Biochemist: The target is the osmotically inducible protein OsmC from Elusimicrobiota: MTAITCTYTGDGETELVHGPTGSTIQTDLPPDNGGKGRRFSPTDLLAAAFASCVLTIMGKMAATRKEQFEGARVEIEKRMAQNPRRVGEFVLKITFPAHFTPEQKKFYQTAVNACPVHQTLREDVKITVEVR

The starting design is an 82-residue minibinder: GIITLLEIILNKINTASTEELAILLEKLIEEFKKAGSINETIIELTTEVITKVSKKNPELSDLISELSGYFEAKQIISKTDF

Predicted structure:
Amino acid sequence: MTAITCTYTGDGETELVHGPTGSTIQTDLPPDNGGKGRRFSPTDLLAAAFASCVLTIMGKMAATRKEQFEGARVEIEKRMAQNPRRVGEFVLKITFPAHFTPEQKKFYQTAVNACPVHQTLREDVKITVEVR
Amino acid sequence: GIITLLEIILNKINTASTEELAILLEKLIEEFKKAGSINETIIELTTEVITKVSKKNPELSDLISELSGYFEAKQIISKTDF
């Protein structure tokens, strides 16, 4: 079990502490929601968790196959929906190492669906993958 | 489920058309998408399917890459808490 504490620090900001390691994350509200927009918002953390999960799984897949994966990146766009206000779509823009074949790209892209963060999202959150 | 499809594919690998194998592989991929975990029997049979279909039906390489991706991702996830 991993314990995480979250403390409200005022003005719509929070500090999260990862109990096992002491690592910290700070959040803020975006400016259109009354915050200062200096940090990740709570739903930005959800986007970050998804992108990180995908790349982590891909990296471990690459290690298993002894393939070079360094330099791979994901840009993630978070798009809000209404009724209720929620994340409606994540767009993942994936850049693979330049030498990857179409078969390699197909192989690694499966991490997007398999990812536990993705599997935890509501079914109606749209996931779009764009390969660069 | 997954074990049944794997056994059907293995039994038909030498007699089925490429189109029939593609349909069976697509069904298998959908079952892997849904699976929460995979056991050693699934690992053994899936490894055999991938190996044999790759060798005999190279035109199915896209589907095999997709199946292999889900197979390896699910194995990693089963062994690790993300």
């Amino acid at each position: 079990m991993t314990a995480i504490t979250c403390t409200y620090t005022g003005d719509g900001e929070t500090e999260l502490v990862h109990g096992p390691t002491g690592s910290t994350i700070q959040t803020d509200l975006p400016p259109d929601n009354g915050g200062k927009g200096r940090r990740f918002s709570p739903t930005d953390l959800l986007a970050a968790a998804f992108a990180s999960c995908v790349l982590t799984i891909m990296g471990k897949m690459a290690a298993t196959r002894k393939e070079q994966f360094e330099g791979a990146r994901v840009e993630i766009e978070k798009r809000m929906a209404q009724n209720p206000r929620r994340v409606g779509e994540f767009v993942l823009k994936i850049t693979f190492p330049a030498h990857f074949t179409p078969e390699q790209k197909k192989f690694y892209q499966t991490a997007v669906n398999a990812c536990p963060v993705h599997q935890t999202l509501r079914e109606d959150v749209k996931i779009t993958v764009e390969v660069r | 489920g997954i074990i049944t499809l794997l056994e059907i594919i293995l039994n038909k690998i030498n007699t089925a058309s490429t189109e029939e194998l593609a349909i069976l592989l697509e069904k298998l991929i959908e079952e892997f998408k849904k699976a929460g975990s995979i056991n050693e029997t699934i690992i053994e049979l899936t490894t055999e399917v991938i190996t044999k279909v790759s060798k005999k039906n190279p035109e199915l390489s896209d589907l095999i890459s997709e199946l292999s991706g889900y197979f390896e991702a699910k194995q990693i996830i089963s062994k690790t808490d993300f």

Where do they meet?

Structural biologist: The binder's fourth helix and tail lie across target helices, which offer hydrophobic Ile57, Met61, Phe107, Ala114 and Pro116 alongside polar Lys60, Arg65, Glu103, Lys106, Thr110 and Asn113. All structures and binding effects here are computed, with a model scoring the interface, rather than measured.

Biochemist: What does Gly69→Ala do to the binder?

Structural biologist: It is a predicted loss. Gly69 makes a backbone hydrogen bond to the target's Thr110, and with alanine the model cannot place the binder reliably. The helix may approach too closely here to admit even a methyl group.

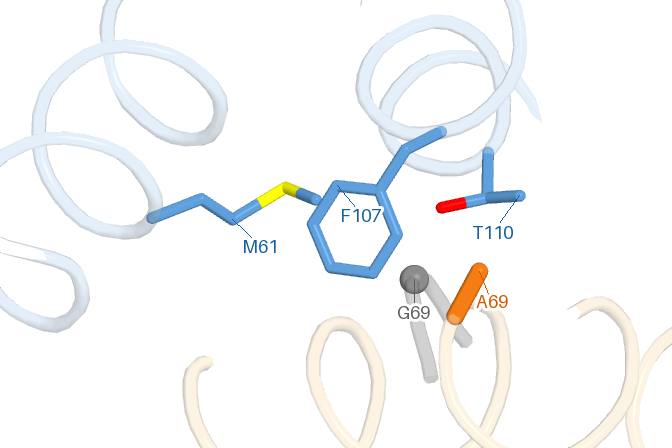
Gly69→Ala near the target's Met61, Phe107 and Thr110, with the old side chain gray, the new one orange and target residues blue. These views use one predicted model apiece and draw its polar contacts as dashes; a bond that most other predictions lack is treated as absent in the text.

Biochemist: And Ala73→Ile?

Structural biologist: That ranks far worse. Ala73 rests against the target's Met61, whereas isoleucine leaves the binding mode uncertain. Although the neighbor is hydrophobic, a bulky, branched side chain probably lacks room.

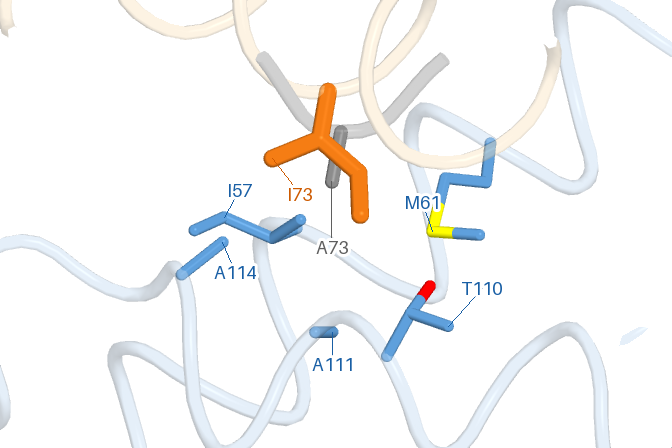
Ala73→Ile beside the target's Ile57, Met61 and Ala114.

Biochemist: How does Gly69→Arg fare?

Structural biologist: It is expected to hurt. Again there is no dependable arrangement to compare with glycine's bond to target Thr110. With both a small and a long, charged replacement ranking lower, I infer that any side chain is hard to accommodate.

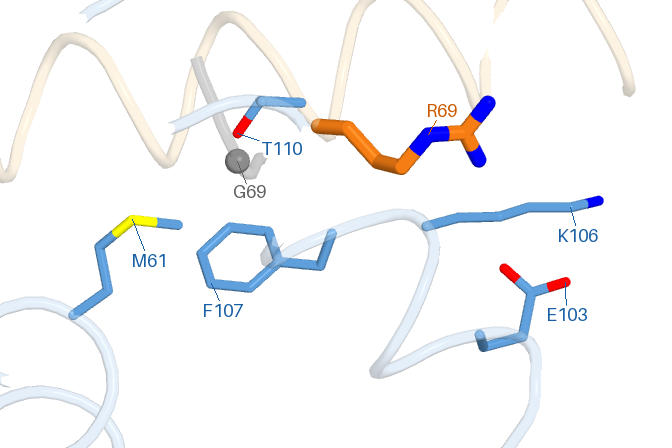
Gly69→Arg near the target's Glu103, Phe107 and Thr110.

Biochemist: What about Asp62→Glu?

Structural biologist: A predicted gain, making this candidate the current lead. Both acids sit near the like charge of target Glu103, but glutamate also lies against that residue, as binder Ser61 now does. Binder Glu66 loses touch with target Lys106. The extra methylene may improve the fit while letting the charge point away.

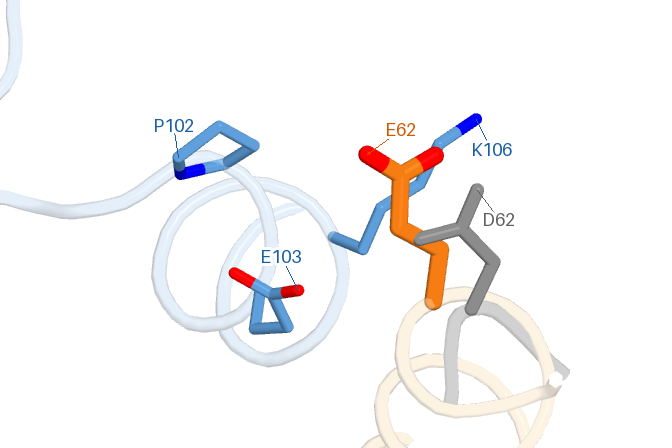
Asp62→Glu beside the target's Pro102, Glu103 and Lys106.

Biochemist: With Glu62 in place, what does Ser65→Gly do?

Structural biologist: It ranks worse. Serine leans on target Glu103, while glycine only grazes it, Lys106 and Phe107. Binder Ser61 loses its hydrogen bond to Glu103, and Glu62 trades that partner for target Pro102. Removing the side chain probably leaves a gap and loosens the helix.

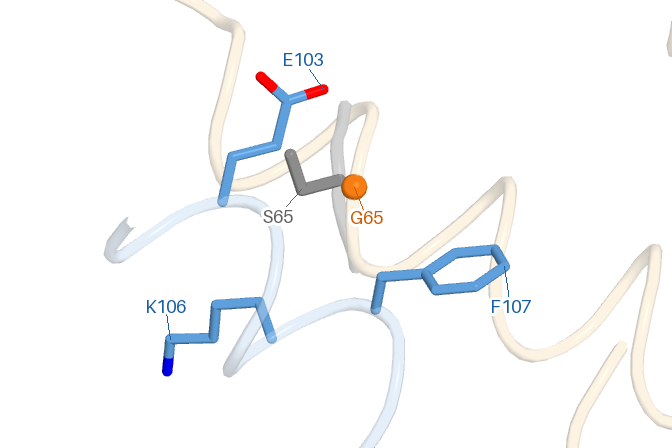
Ser65→Gly facing the target's Glu103, Lys106 and Phe107.

Biochemist: And Tyr70→Met?

Structural biologist: The candidate is inferior by the score. Methionine keeps the backbone hydrogen bond and contact with target Thr110, but loses tyrosine's contact with Asn113. The broad ring seems to cover this polar surface better than a slender chain.

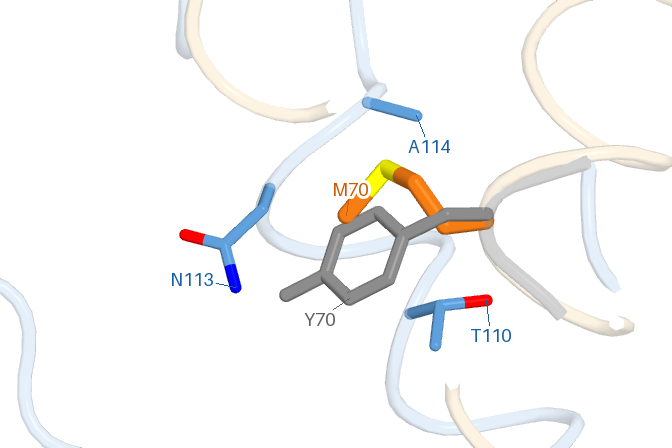
Tyr70→Met near the target's Thr110, Asn113 and Ala114.

Biochemist: How about Ser65→Ala?

Structural biologist: That is expected to help, and Ala65 joins Glu62 in the current lead. Both serine and alanine touch target Glu103, so the contacts don't explain the difference. Alanine's strong preference for helices could contribute, as could shedding a hydroxyl that is costly to bury.

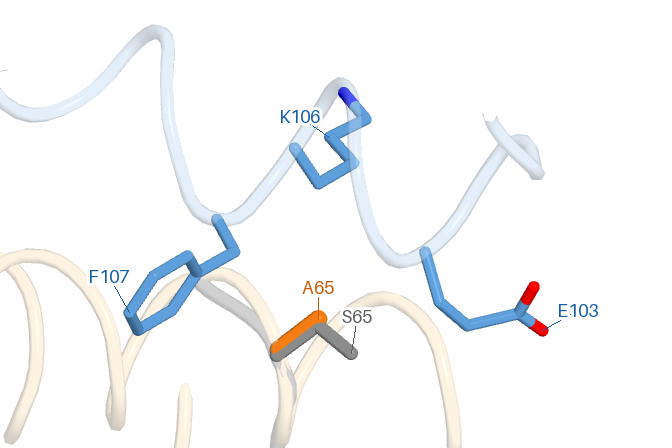
Ser65→Ala facing the target's Glu103, Lys106 and Phe107.

Biochemist: What happens with Thr80→Tyr, in the binder's tail?

Structural biologist: A loss is predicted. Threonine and tyrosine each meet target Lys60, so the large ring finds no new partner. Why it does worse isn't clear from the contacts.

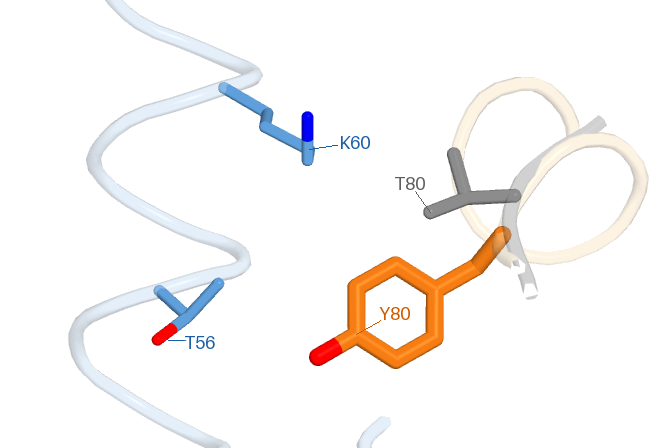
Thr80→Tyr near the target's Thr56 and Lys60.

Biochemist: And Ser68→Asn?

Structural biologist: It ranks below the current lead. Contact with target Phe107 persists, leaving no obvious cause. A larger polar amide may simply be a poorer neighbor for that aromatic ring.

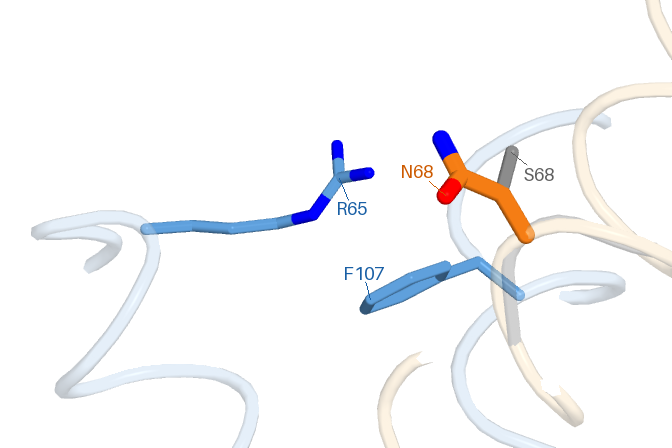
Ser68→Asn near the target's Arg65 and Phe107.

Biochemist: What does Ala65→Asn give?

Structural biologist: A predicted loss. Asparagine keeps alanine's contact with target Glu103 and adds a hydrogen bond to its backbone. Binder Glu72 also settles against target Arg65, and binder Lys74 against target Ala114. However, binder Ser61 loses both its bond and its contact with Glu103, and Glu62 is no longer near that charge. The larger side chain apparently shifts the helix, at a cost the new bond doesn't repay.

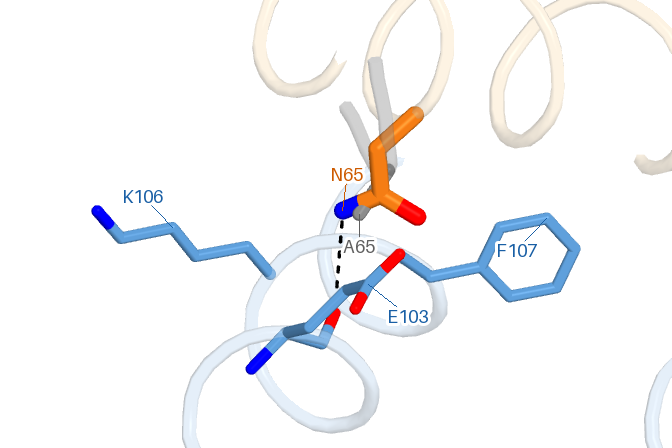
Ala65→Asn facing the target's Glu103, Lys106 and Phe107.

Biochemist: How does the combination Ser68→Tyr/Gly69→Val/Glu72→Gln/Ile76→Tyr do?

Structural biologist: It is far inferior by the score. In the current lead, Ser68 and Glu72 touch target Phe107, Gly69 bonds to Thr110, Glu72 forms a salt bridge with Arg65, and Ile76 covers Lys60 and Met61. The candidate has no trustworthy placement. Crowding is plausible, especially given the earlier Gly69 replacements, but no single mutation can be blamed.

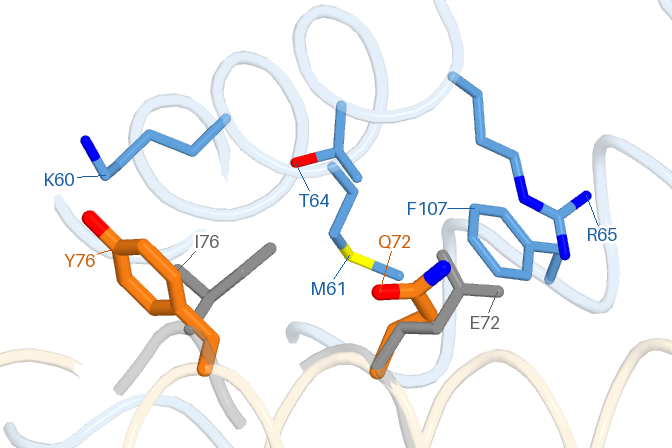
Ile76→Tyr and Glu72→Gln, laid onto the earlier design's pose, near the target's Lys60, Met61, Arg65 and Phe107.

Biochemist: And Glu62→Pro?

Structural biologist: That is expected to hurt. Proline touches target Lys106 instead of Glu103, while binder Ser61 loses its close fit against Glu103 and binder Lys33 leaves target Asn113. The like-charge pairing disappears, but proline lacks a backbone amide hydrogen and may distort the helix.

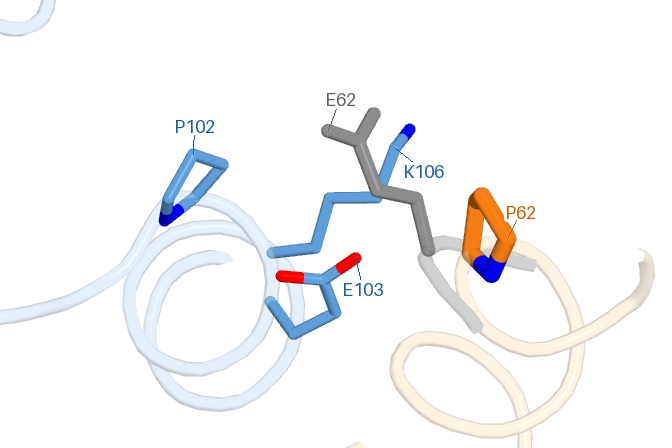
Glu62→Pro beside the target's Pro102, Glu103 and Lys106.

Biochemist: What about Ile76→His?

Structural biologist: It ranks worse. Histidine retains the contacts with target Lys60 and Met61 and adds a hydrogen bond to Thr64. I suspect that methionine and the lysine's hydrocarbon stem are better matched by an aliphatic side chain than by a polar ring.

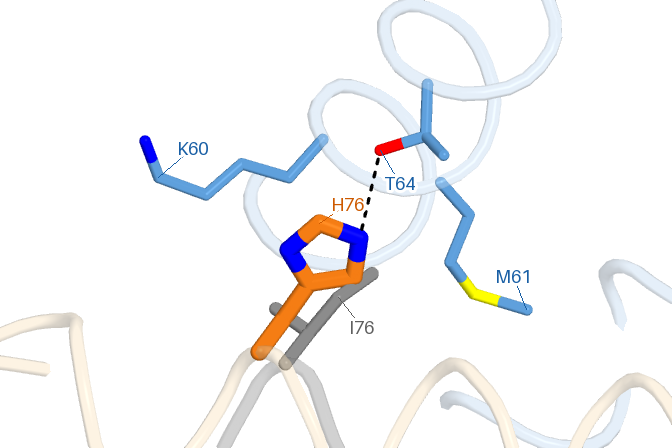
Ile76→His near the target's Lys60, Met61 and Thr64.

Biochemist: And Ala35→Leu/Lys55→Glu/Glu72→Thr/Ile77→Val?

Structural biologist: Together they bring a predicted gain, and all four enter the current lead. Binder positions 35 and 55 have no persistent target contact before or after. Thr72 gives up glutamate's salt bridge with target Arg65, keeps Phe107 and adds Met61. Val77 meets the same target residues as isoleucine: Ile57, Ala114 and Pro116. Compact side chains may seat better on this hydrophobic surface, though the credit can't be divided among the mutations.

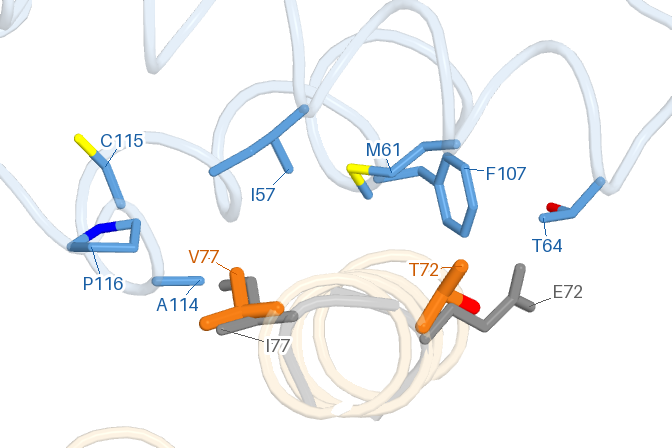
Ile77→Val and Glu72→Thr against the target's Ile57, Met61, Phe107, Ala114 and Pro116.

Biochemist: From there, what does Lys33→Asp/Thr72→Ser/Ala73→Leu/Ile76→Val do?

Structural biologist: A large loss is predicted. Beforehand, Lys33 touches target Asn113, and the other three all meet Met61, with Thr72 also reaching Phe107 and Ile76 reaching Lys60. Afterward the model can't settle on a complex. Leucine at 73 recalls the earlier isoleucine and may overfill that spot, but the other mutations could contribute.

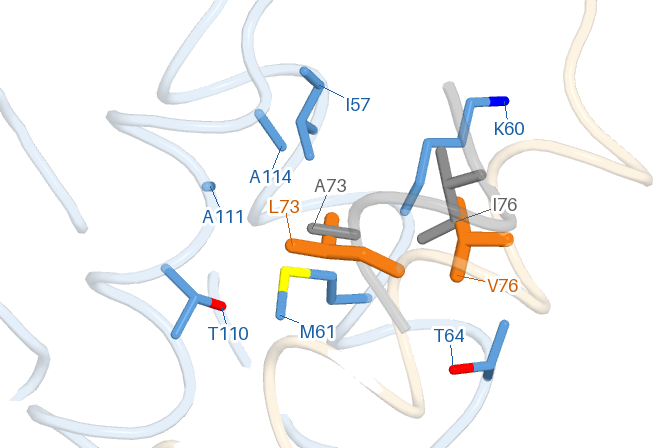
Ala73→Leu and Ile76→Val near the target's Ile57, Lys60, Met61 and Ala114.

Biochemist: How does Glu62→Leu/Ala65→Val/Tyr70→Trp/Lys74→Ser rank?

Structural biologist: Far worse. Leu62 leaves target Glu103 and only brushes Lys106. Val65 spreads from Glu103 to Lys106 and Phe107. Trp70 keeps Thr110 and Asn113 and adds Ala114, but loses the backbone hydrogen bond to Thr110. Ser74 lacks lysine's faint contacts with Asn113 and Ala114. Binder Ser61 also parts from Glu103, and Val77 from Ala114. The added bulk may displace the helix, though the individual effects are unresolved.

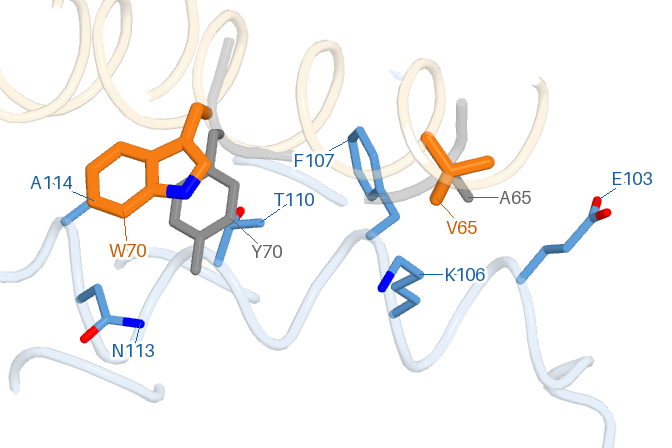
Tyr70→Trp and Ala65→Val along the target's Glu103, Lys106, Phe107, Thr110 and Asn113.

Biochemist: What about Thr51→Glu?

Structural biologist: It ranks about the same, so the current lead keeps threonine. This position in the binder's third helix makes no lasting target contact with either residue, which probably explains why the added charge matters little.

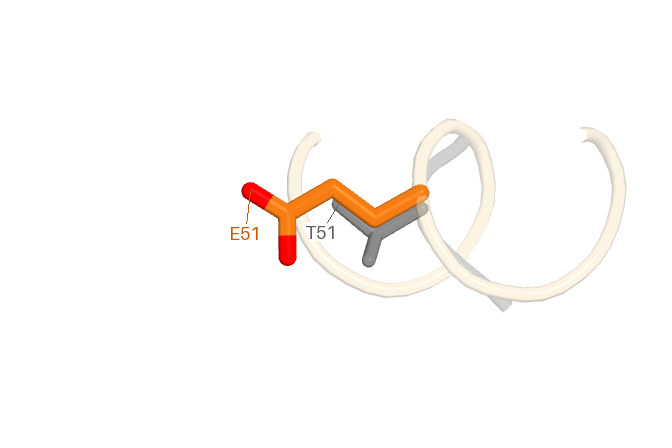
Thr51→Glu, with no target residue close enough to be drawn.

Biochemist: And Ile76→Leu?

Structural biologist: The score is essentially unchanged, and isoleucine stays. Leucine preserves the contacts with target Lys60 and Met61 and also reaches Thr64. Set beside histidine, this suggests that aliphatic character matters more here than the exact branching.

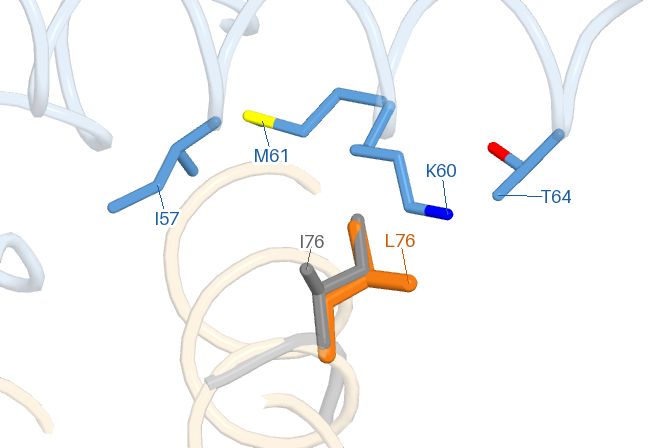
Ile76→Leu near the target's Lys60, Met61 and Thr64.

Biochemist: What does Phe82→Ile do?

Structural biologist: No real change is predicted, and it isn't carried forward. Phenylalanine, at the binder's tip, spans target Thr56, Ile57, Lys60 and Pro116, while isoleucine keeps only Thr56 and Ile57. The ring's extra reach seems to add little.

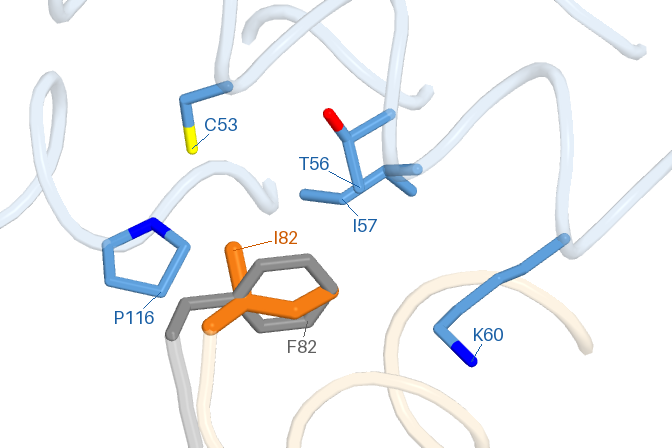
Phe82→Ile near the target's Thr56, Ile57, Lys60 and Pro116.

Biochemist: Which design comes out best overall?

Structural biologist: The one carrying Ala35→Leu/Lys55→Glu/Asp62→Glu/Ser65→Ala/Glu72→Thr/Ile77→Val. It ranks far better than the start, and its predicted interface is confident, although real binding is unknown.

Its sequence is: GIITLLEIILNKINTASTEELAILLEKLIEEFKKLGSINETIIELTTEVITKVSEKNPELSELIAELSGYFTAKQIVSKTDF

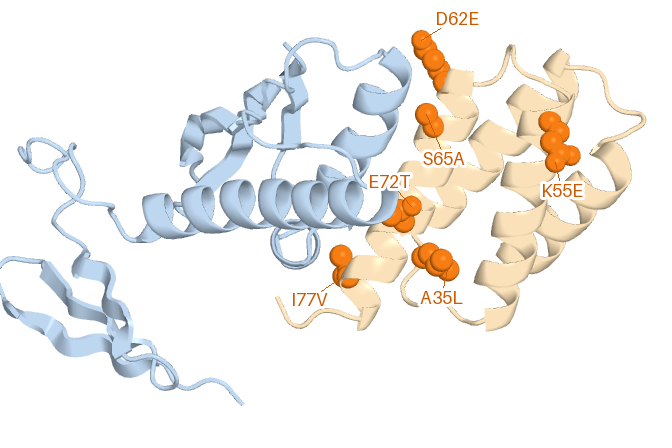
The whole final complex, with the target pale blue, the binder pale orange and side chains that differ from the start as orange spheres.

Biochemist: So what does this target want from a binder?

Structural biologist: The predictions favor a closely seated helix with small residues along its contact face. On the binder, that means alanine at 65 against target Glu103, serine at 68 against Phe107, glycine at 69 bonding to Thr110, and alanine at 73 against Met61. Glutamate at 62 is preferred to aspartate or proline, with Ser61 bonding to target Glu103 nearby. Tyrosine at 70 covers target Thr110 and Asn113.

Farther along, they favor isoleucine or leucine at 76, over target Lys60 and Met61. Thr72 and Val77 appear to suit the hydrophobic patch, though their support comes only from a combined change. The tail accepts phenylalanine or isoleucine at 82, and prefers threonine to tyrosine at 80.

The things to avoid are a side chain at 69, bulk at 73, glycine or asparagine at 65, and polar replacements such as His76 that gain a hydrogen bond at the apparent expense of fit.